# Mutating a helical minibinder against a bacterial polyketide cyclase

The binder covered a largely hydrophobic surface of a bacterial polyketide cyclase, where several strands lay beside a helix with a positively charged edge. All structures and binding outcomes here were computed, and none was measured.

Target: MHETDTPHGFLISTQEFVPATADEFERVLRAPGSIAAWNELELSGPAGSGVPLDVGDAMEFTVNVGPLSFDYVMIVAARTSGVSFIQRTTKGFVDVTIEYSWKTQGVGTLVTVDAMYRLTGPLWWKKPATRAVARKFVRTASRNMRDMFSPRRSGGRGNSTFPDTHGCR

Starting binder, 67 residues: KKKKKKKSSSSKSRRNAANKARAIIMLLASGNLSPEIKKALRNDEDLRDWLAEDDGEELDELEKALE

Folding the sequences together gives this model.
């Protein structure tokens, strides 16, 4: 995982090797509950229609801090079958673009996750704490994503991170 | 001594913490951290535990921002 300054914020980039084919990775990525599951999100709208995510589809969720609730919406901004899948914020105070890109590597798939945070307004000088929290978030989501495809999950009964791959239940 | 933990509570606690982490990013970027919100964030055990899981650097940075 590495972090890069940009003119308007920062980029967090990480890579994970998943023991699944690129087609299987893409199928799971596009399943309506998977991204929410590995990001530990609780969606506030319809969790899924059973239809694979495509350009224009929205993920809606409510973020809570103390007595306040904030609505947050991300859409699928673009995708190229077999190559990339991009989500972008359409509602919220922080503009975030998340790009998944992948390629076949050996018997598995090398997945790159690029989270670009764009900070707006005059308070960009507070971004060190924002980066720290964003780094923790990306690290946790990337680990959960990799663990979702782990072969030991089905054979090794015990502590499993994701007992359900589509956990809108 | 072994411990029995209710996994459903633990799973919900992690989702709550991650959800609040997203709010923190929004609030820090916008500067909308009232003293009441700062107090709520300081006292959130699930968020603090979630941020402290690794090396605690993330928790340290949040505490600086909440001062």
């Amino acid at each position: 995982m590495h972090e890069t300054d940009t003119p308007h914020g920062f980029l967090i980039s990480t890579q994970e090797f998943v023991p699944a084919t690129a087609d299987e990775f893409e199928r799971v990525l596009r399943a309506p509950g998977s991204i929410a599951a590995w990001n530990e999100l609780e969606l506030s709208g319809p969790a899924g229609s059973g239809v694979p995510l495509d350009v224009g589809d929205a993920m809606e969720f409510t973020v809570n801090v103390g007595p306040l609730s904030f609505d947050y919406v991300m859409i699928v901004a673009a995708r190229t079958s077999g190559v990339s899948f991009i989500q972008r914020t359409t509602k919220g105070f922080v503009d975030v673009t998340i790009e998944y890109s992948w390629k076949t590597q050996g018997v598995g798939t090398l997945v790159t996750v690029d989270a670009m945070y764009r900070l707006t307004g005059p308070l960009w000088w507070k971004k060190p704490a924002t980066r720290a929290v964003a780094r923790k978030f990306v690290r946790t989501a990337s680990r959960n994503m990799r663990d979702m495809f782990s072969p030991r999950r089905s054979g090794g009964r015990g502590n499993s991170t994701f007992p359900d791959t589509h956990g809108c239940r | 001594k072994k411990k029995k933990k209710k996994k459903s509570s633990s799973s919900k606690s992690r989702r709550n913490a991650a959800n609040k982490a997203r709010a923190i990013i929004m609030l820090l970027a916008s500067g909308n951290l009232s003293p009441e919100i700062k107090k709520a964030l300081r006292n959130d055990e699930d968020l603090r535990d979630w941020l402290a899981e690794d090396d605690g650097e993330e928790l340290d940075e949040l505490e600086k921002a909440l001062e």

Trial 1. A21V+R22E changed the binder's first helix, where Ala21 grazed target Val133, and Arg22 hydrogen-bonded to the Asn39 backbone and lay against Leu41, Phe61 and Phe137. The pair left predicted binding neither tighter nor looser, so the start remained the running best. Val21 reached target Val133 and Phe137, while Glu22 met Tyr72; gains and losses may have cancelled.

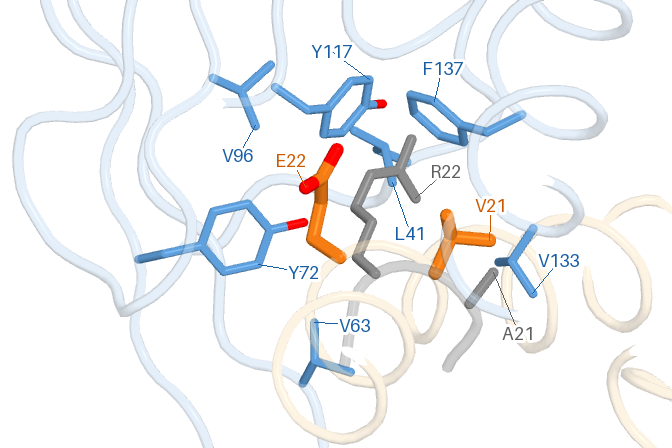
A21V+R22E near target Tyr72, Val133 and Phe137, with old side chains gray, new ones orange and target residues blue. The close-ups each come from a single predicted structure, whose polar contacts are dashed; some don't hold up in repeat predictions, and the text doesn't count them.

Trial 2. A29F+D54V replaced an alanine touching target Leu119 and a loop aspartate salt-bridged to Lys136 and Arg139. Predicted binding strength was far lower than for the running best. No reliable pose emerged, and either crowding by phenylalanine or the lost charge could have been responsible.

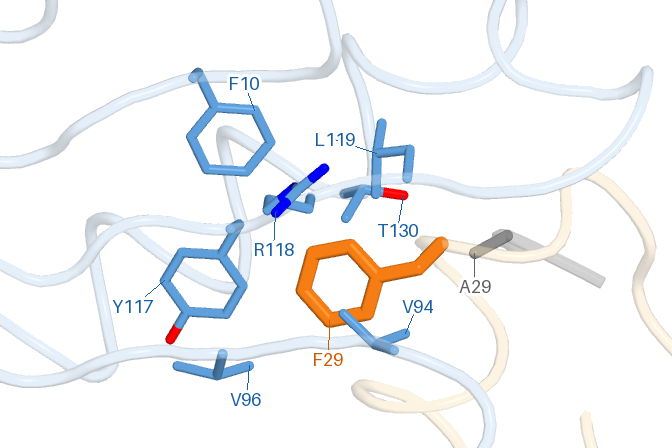
A29F laid onto the earlier pose, near target Val94, Tyr117 and Leu119.

Trial 3. W50Y altered the third helix, where tryptophan rested on target Lys136 and Phe137 and made a backbone hydrogen bond with that lysine. The variant was modelled as neither stronger nor weaker and was not kept. Tyr50 retained both lysine contacts but lost Phe137, so a smaller ring apparently sufficed in this setting.

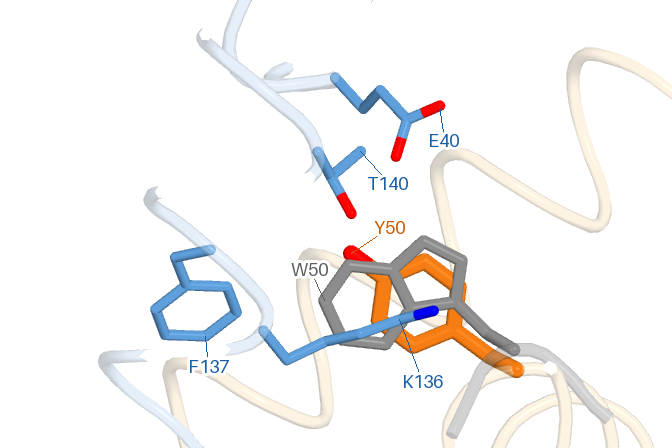
W50Y beside target Lys136, Phe137 and Thr140.

Trial 4. W50S put serine in place of the same ring against target Lys136 and Phe137. For predicted binding, this was severely detrimental. The binder could not be placed confidently; given the tolerance for tyrosine, the position probably needed a substantial packing surface.

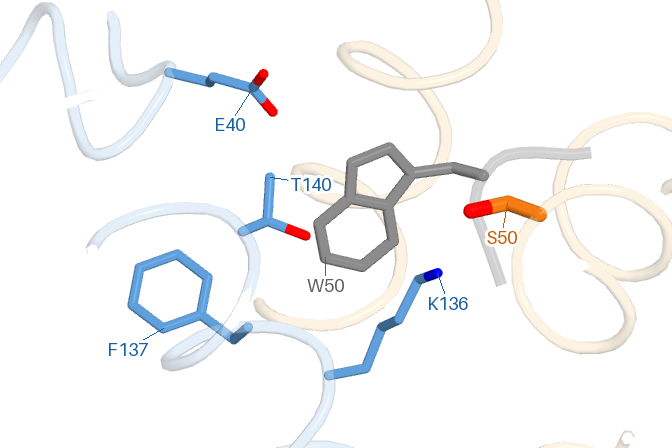
W50S beside target Lys136, Phe137 and Thr140.

Trial 5. D54V, now alone, removed the carboxylate paired with target Lys136 and Arg139. It was predicted to make a much looser binder, with no dependable pose. Losing the salt bridges was the likely cause, and this mutation could account for trial 2 without any contribution from A29F.

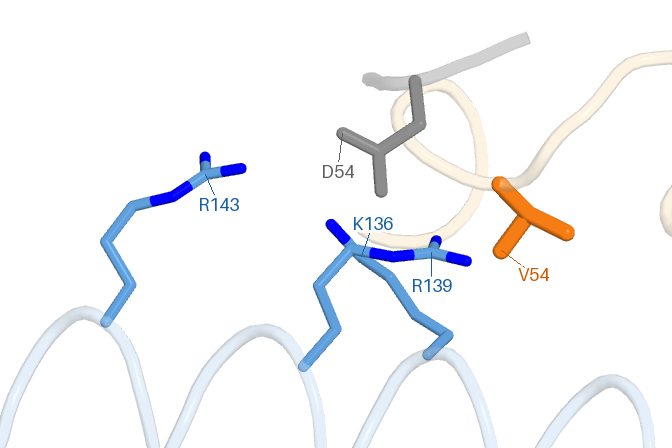
D54V superimposed on the earlier pose, near target Lys136, Arg139 and Arg143.

Trial 6. D54Q offered the aspartate's two basic partners a neutral amide. Computed affinity fell far below that of the running best, and the pose was again uncertain. Polarity alone apparently could not replace aspartate's charge and short reach.

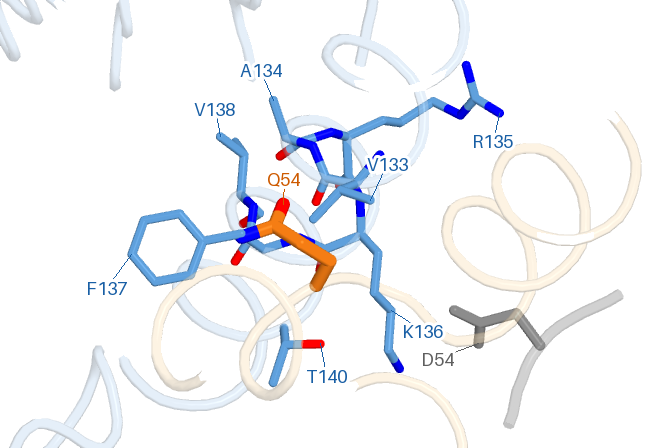
D54Q laid onto the earlier pose, near target Arg135, Lys136 and Thr140.

Trial 7. L28K replaced a first-helix leucine lying against target Ala129. The variant was the weaker binder in the prediction. Lys28 met target Lys127, while binder Ile25 lost Tyr117 and Ala134. Bringing like charges together may have disturbed the helix's hydrophobic packing.

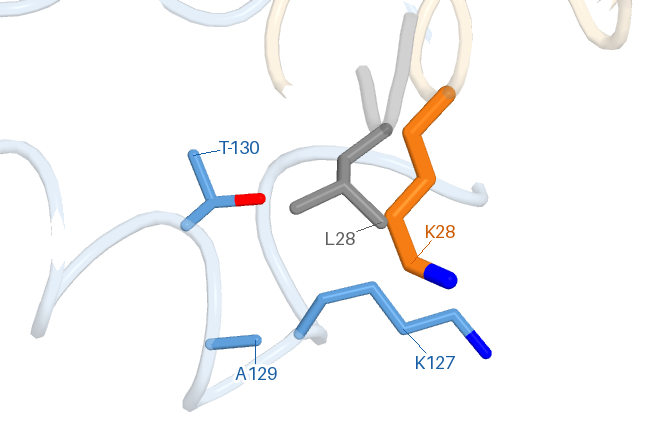
L28K among target Lys127, Ala129 and Thr130.

Trial 8. R14A+N19V changed an arginine salt-bridged to target Glu40 and an asparagine touching Val63. For computed binding the pair was neutral, and it was set aside. Ala14 made no lasting contact, and Val19 only brushed the target. The salt bridge seemed dispensable, although new hydrogen bonds from binder Arg22 and Trp50 to target Tyr72 and Thr140, respectively, may have compensated.

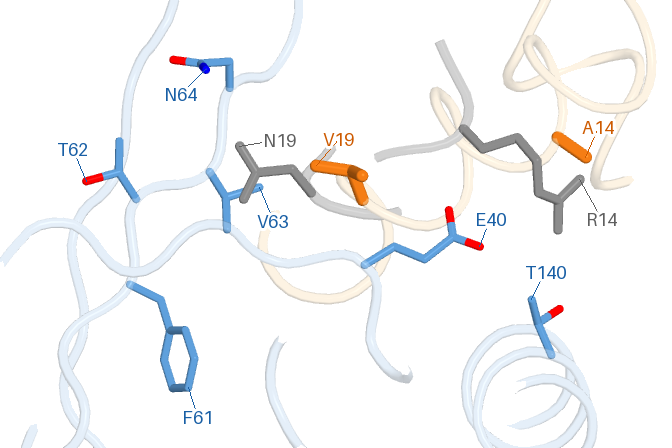
R14A+N19V near target Glu40, Phe61 and Val63.

Trial 9. L28S+E57Y replaced the leucine on target Ala129 and a fourth-helix glutamate paired with Arg135. Together they loosened predicted binding. With no trustworthy pose, contacts could not explain the result; trial 7 cast suspicion on losing the leucine, but neither mutation was tested alone.

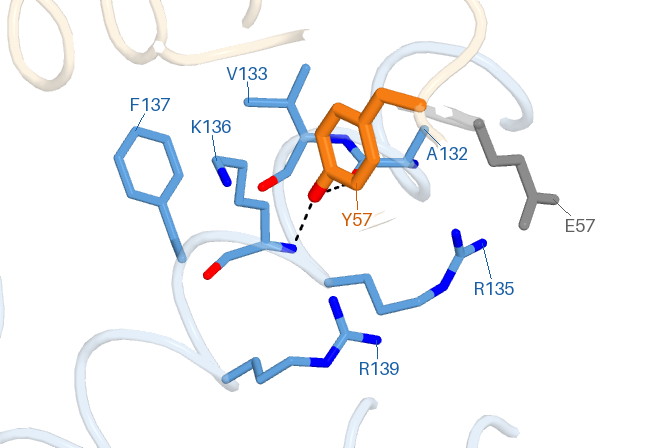
E57Y near target Ala132, Arg135 and Arg139.

Trial 10. L27F+D54Y put rings in place of the leucine against target Phe70 and the aspartate bridging Lys136 and Arg139. Expected affinity was far lower than for the running best. No clear pose was found, as with the other Asp54 replacements, which pointed to the missing charge and left the effect of L27F unknown.

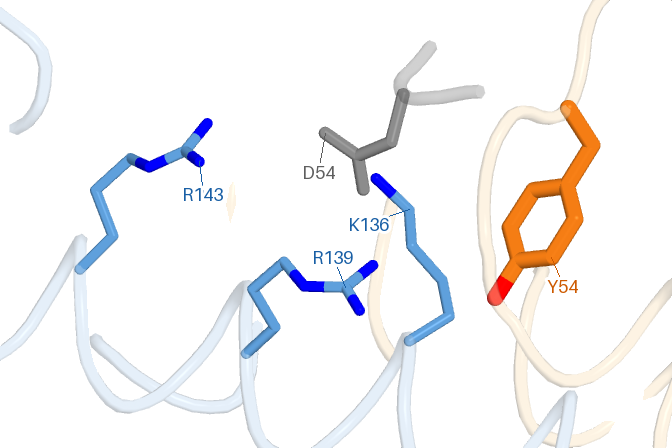
D54Y superimposed on the earlier pose, near target Lys136, Arg139 and Arg143.

Trial 11. R22Q revisited the arginine contacting target Asn39, Leu41, Phe61 and Phe137. The variant was modelled as much the stronger binder and became the running best. Gln22 settled against target Tyr72, binder Lys20 gained Val63 and Val65, and binder Met26 gained Phe70. This aromatic patch probably preferred a shorter, uncharged residue. The similarly sized glutamate had also reached Tyr72 without benefit, though it came with A21V.

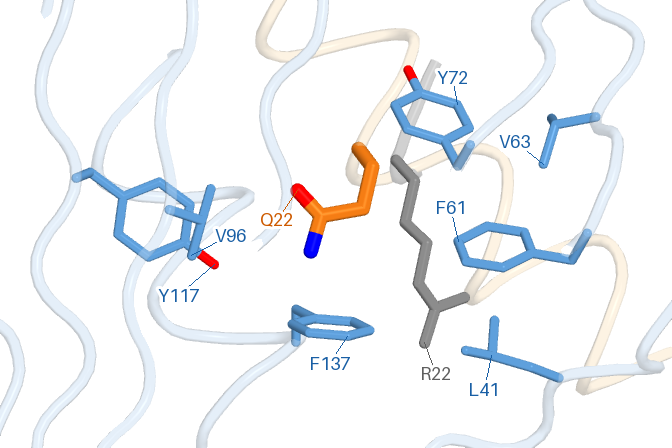
R22Q among target Leu41, Phe61, Tyr72 and Phe137.

Trial 12. W50Y was tried on the Gln22 design, where tryptophan contacted target Lys136 and Phe137 and also hydrogen-bonded to Thr140. The mutation was strongly detrimental to predicted binding. Tyr50 held only Lys136, and binder Ala21 also lost Phe137. The contrast with trial 3 suggested that the adjusted interface depended more on the full indole ring.

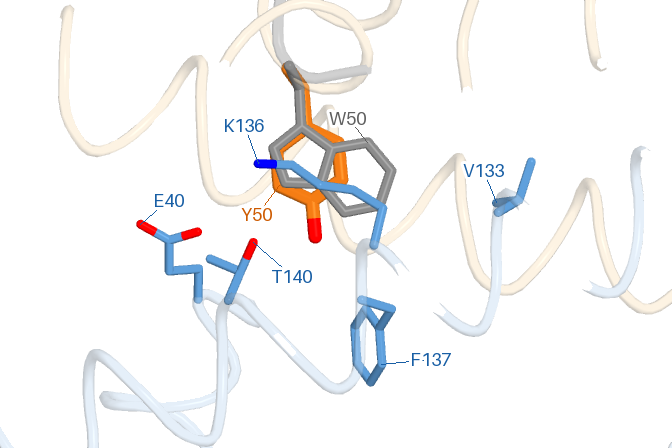
W50Y near target Val133, Lys136, Phe137 and Thr140.

Trial 13. S8K+N19R changed a loop serine with no persistent contact and an asparagine now against target Leu41. The pair was predicted to tighten binding, and both mutations were carried forward with R22Q. Arg19 lay against target Glu40, binder Gln22 gained a hydrogen bond to Tyr117, and binder Met26 added Tyr72 and Thr89. Lys8 stayed free, so arginine beside an acidic residue was the more plausible contributor, though it was not isolated.

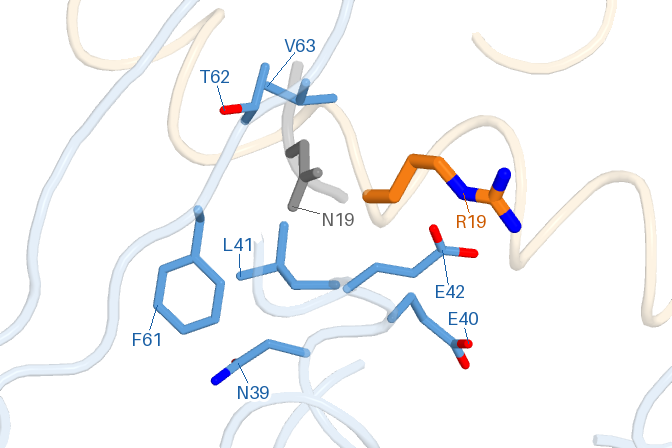
N19R near target Glu40, Leu41 and Glu42.

Trial 14. M26F replaced a methionine nestled among target Phe70, Tyr72, Thr89, Lys91 and Val94. Computed affinity was about level with the running best, which kept methionine. Phe26 preserved those contacts and added Val96, but binder Lys20 lost Val63 and binder Glu58 lost its salt bridge to Arg139, perhaps offsetting the extra packing.

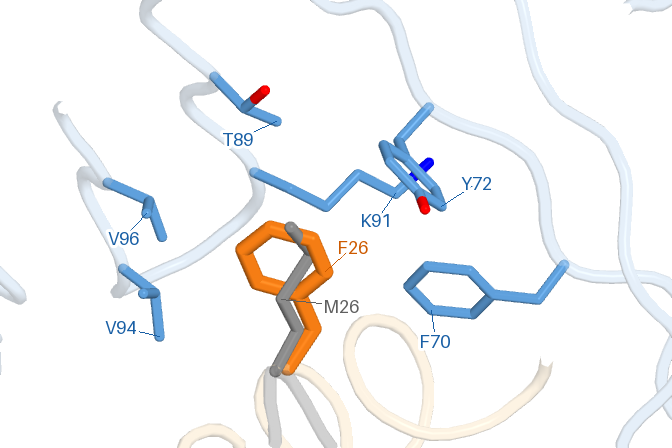
M26F among target Phe70, Tyr72, Val94 and Val96.

Trial 15. K20A+W50Y changed the lysine lying along target Val63, Asn64 and Val65 and the tryptophan on Lys136, Phe137 and Thr140. The variant was predicted to bind far more weakly. The pose shifted: Ala20 made a backbone hydrogen bond with target Asn64, Tyr50 lacked the Phe137 contact, and Gln22 lost its bond to Tyr117. After trial 12, W50Y seemed sufficient explanation, leaving the role of K20A unresolved.

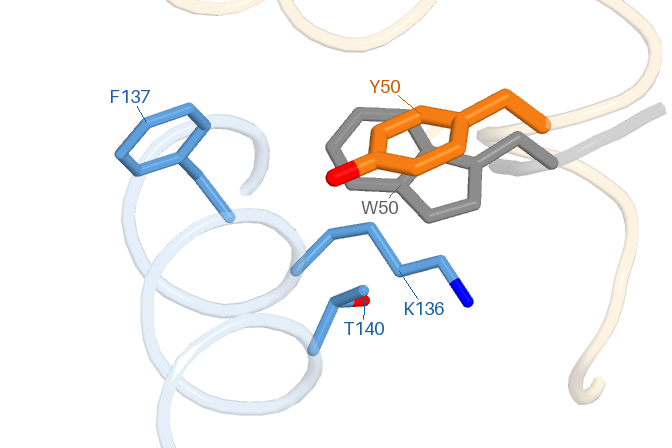
W50Y beside target Lys136, Phe137 and Thr140.

Trial 16. R19M+E61I replaced the arginine on target Glu40 and a fourth-helix glutamate against Pro128, Ala129 and Ala132. For modelled binding, the pair was highly detrimental. Met19 moved onto target Leu41, Phe61 and Val63, Ile61 lost Pro128, and the binder shifted, losing the bond from its Gln22 to Tyr117. New hydrophobic contacts may have drawn it out of position, but either mutation could have contributed.

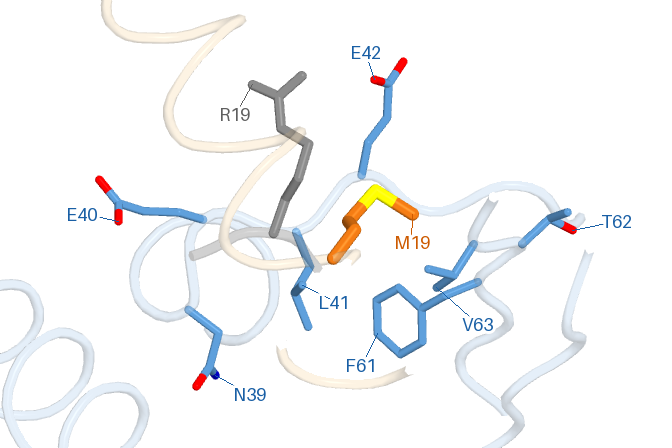
R19M near target Glu40, Leu41, Phe61 and Val63.

The best design overall carried S8K+N19R+R22Q. Its interface was confidently modelled, and it was predicted to bind far better than the start.

Final binder: KKKKKKKKSSSKSRRNAARKAQAIIMLLASGNLSPEIKKALRNDEDLRDWLAEDDGEELDELEKALE

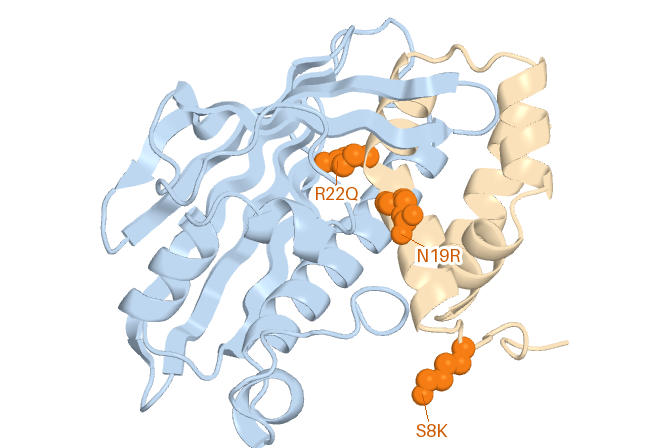
The final complex, with the target pale blue, the binder pale orange and the side chains that differ from the start as orange spheres.

The predictions favored a first helix that laid hydrophobic Ile25, Met26, Leu27 and Leu28 across the target's strands and adjoining helix, with neutral Gln22 against target Tyr72 and Phe137 and hydrogen-bonded to Tyr117. Binder position 26 accepted methionine or phenylalanine, and Arg19 beside target Glu40 was favored in company with Lys8. Along the target's basic helix, they called for binder Trp50 against Lys136, Phe137 and Thr140, and acidic Asp54 paired with Lys136 and Arg139. They argued against neutralizing binder position 54, placing lysine at 28, making 19 and 61 hydrophobic together, or shrinking Trp50, even to tyrosine once Gln22 was present.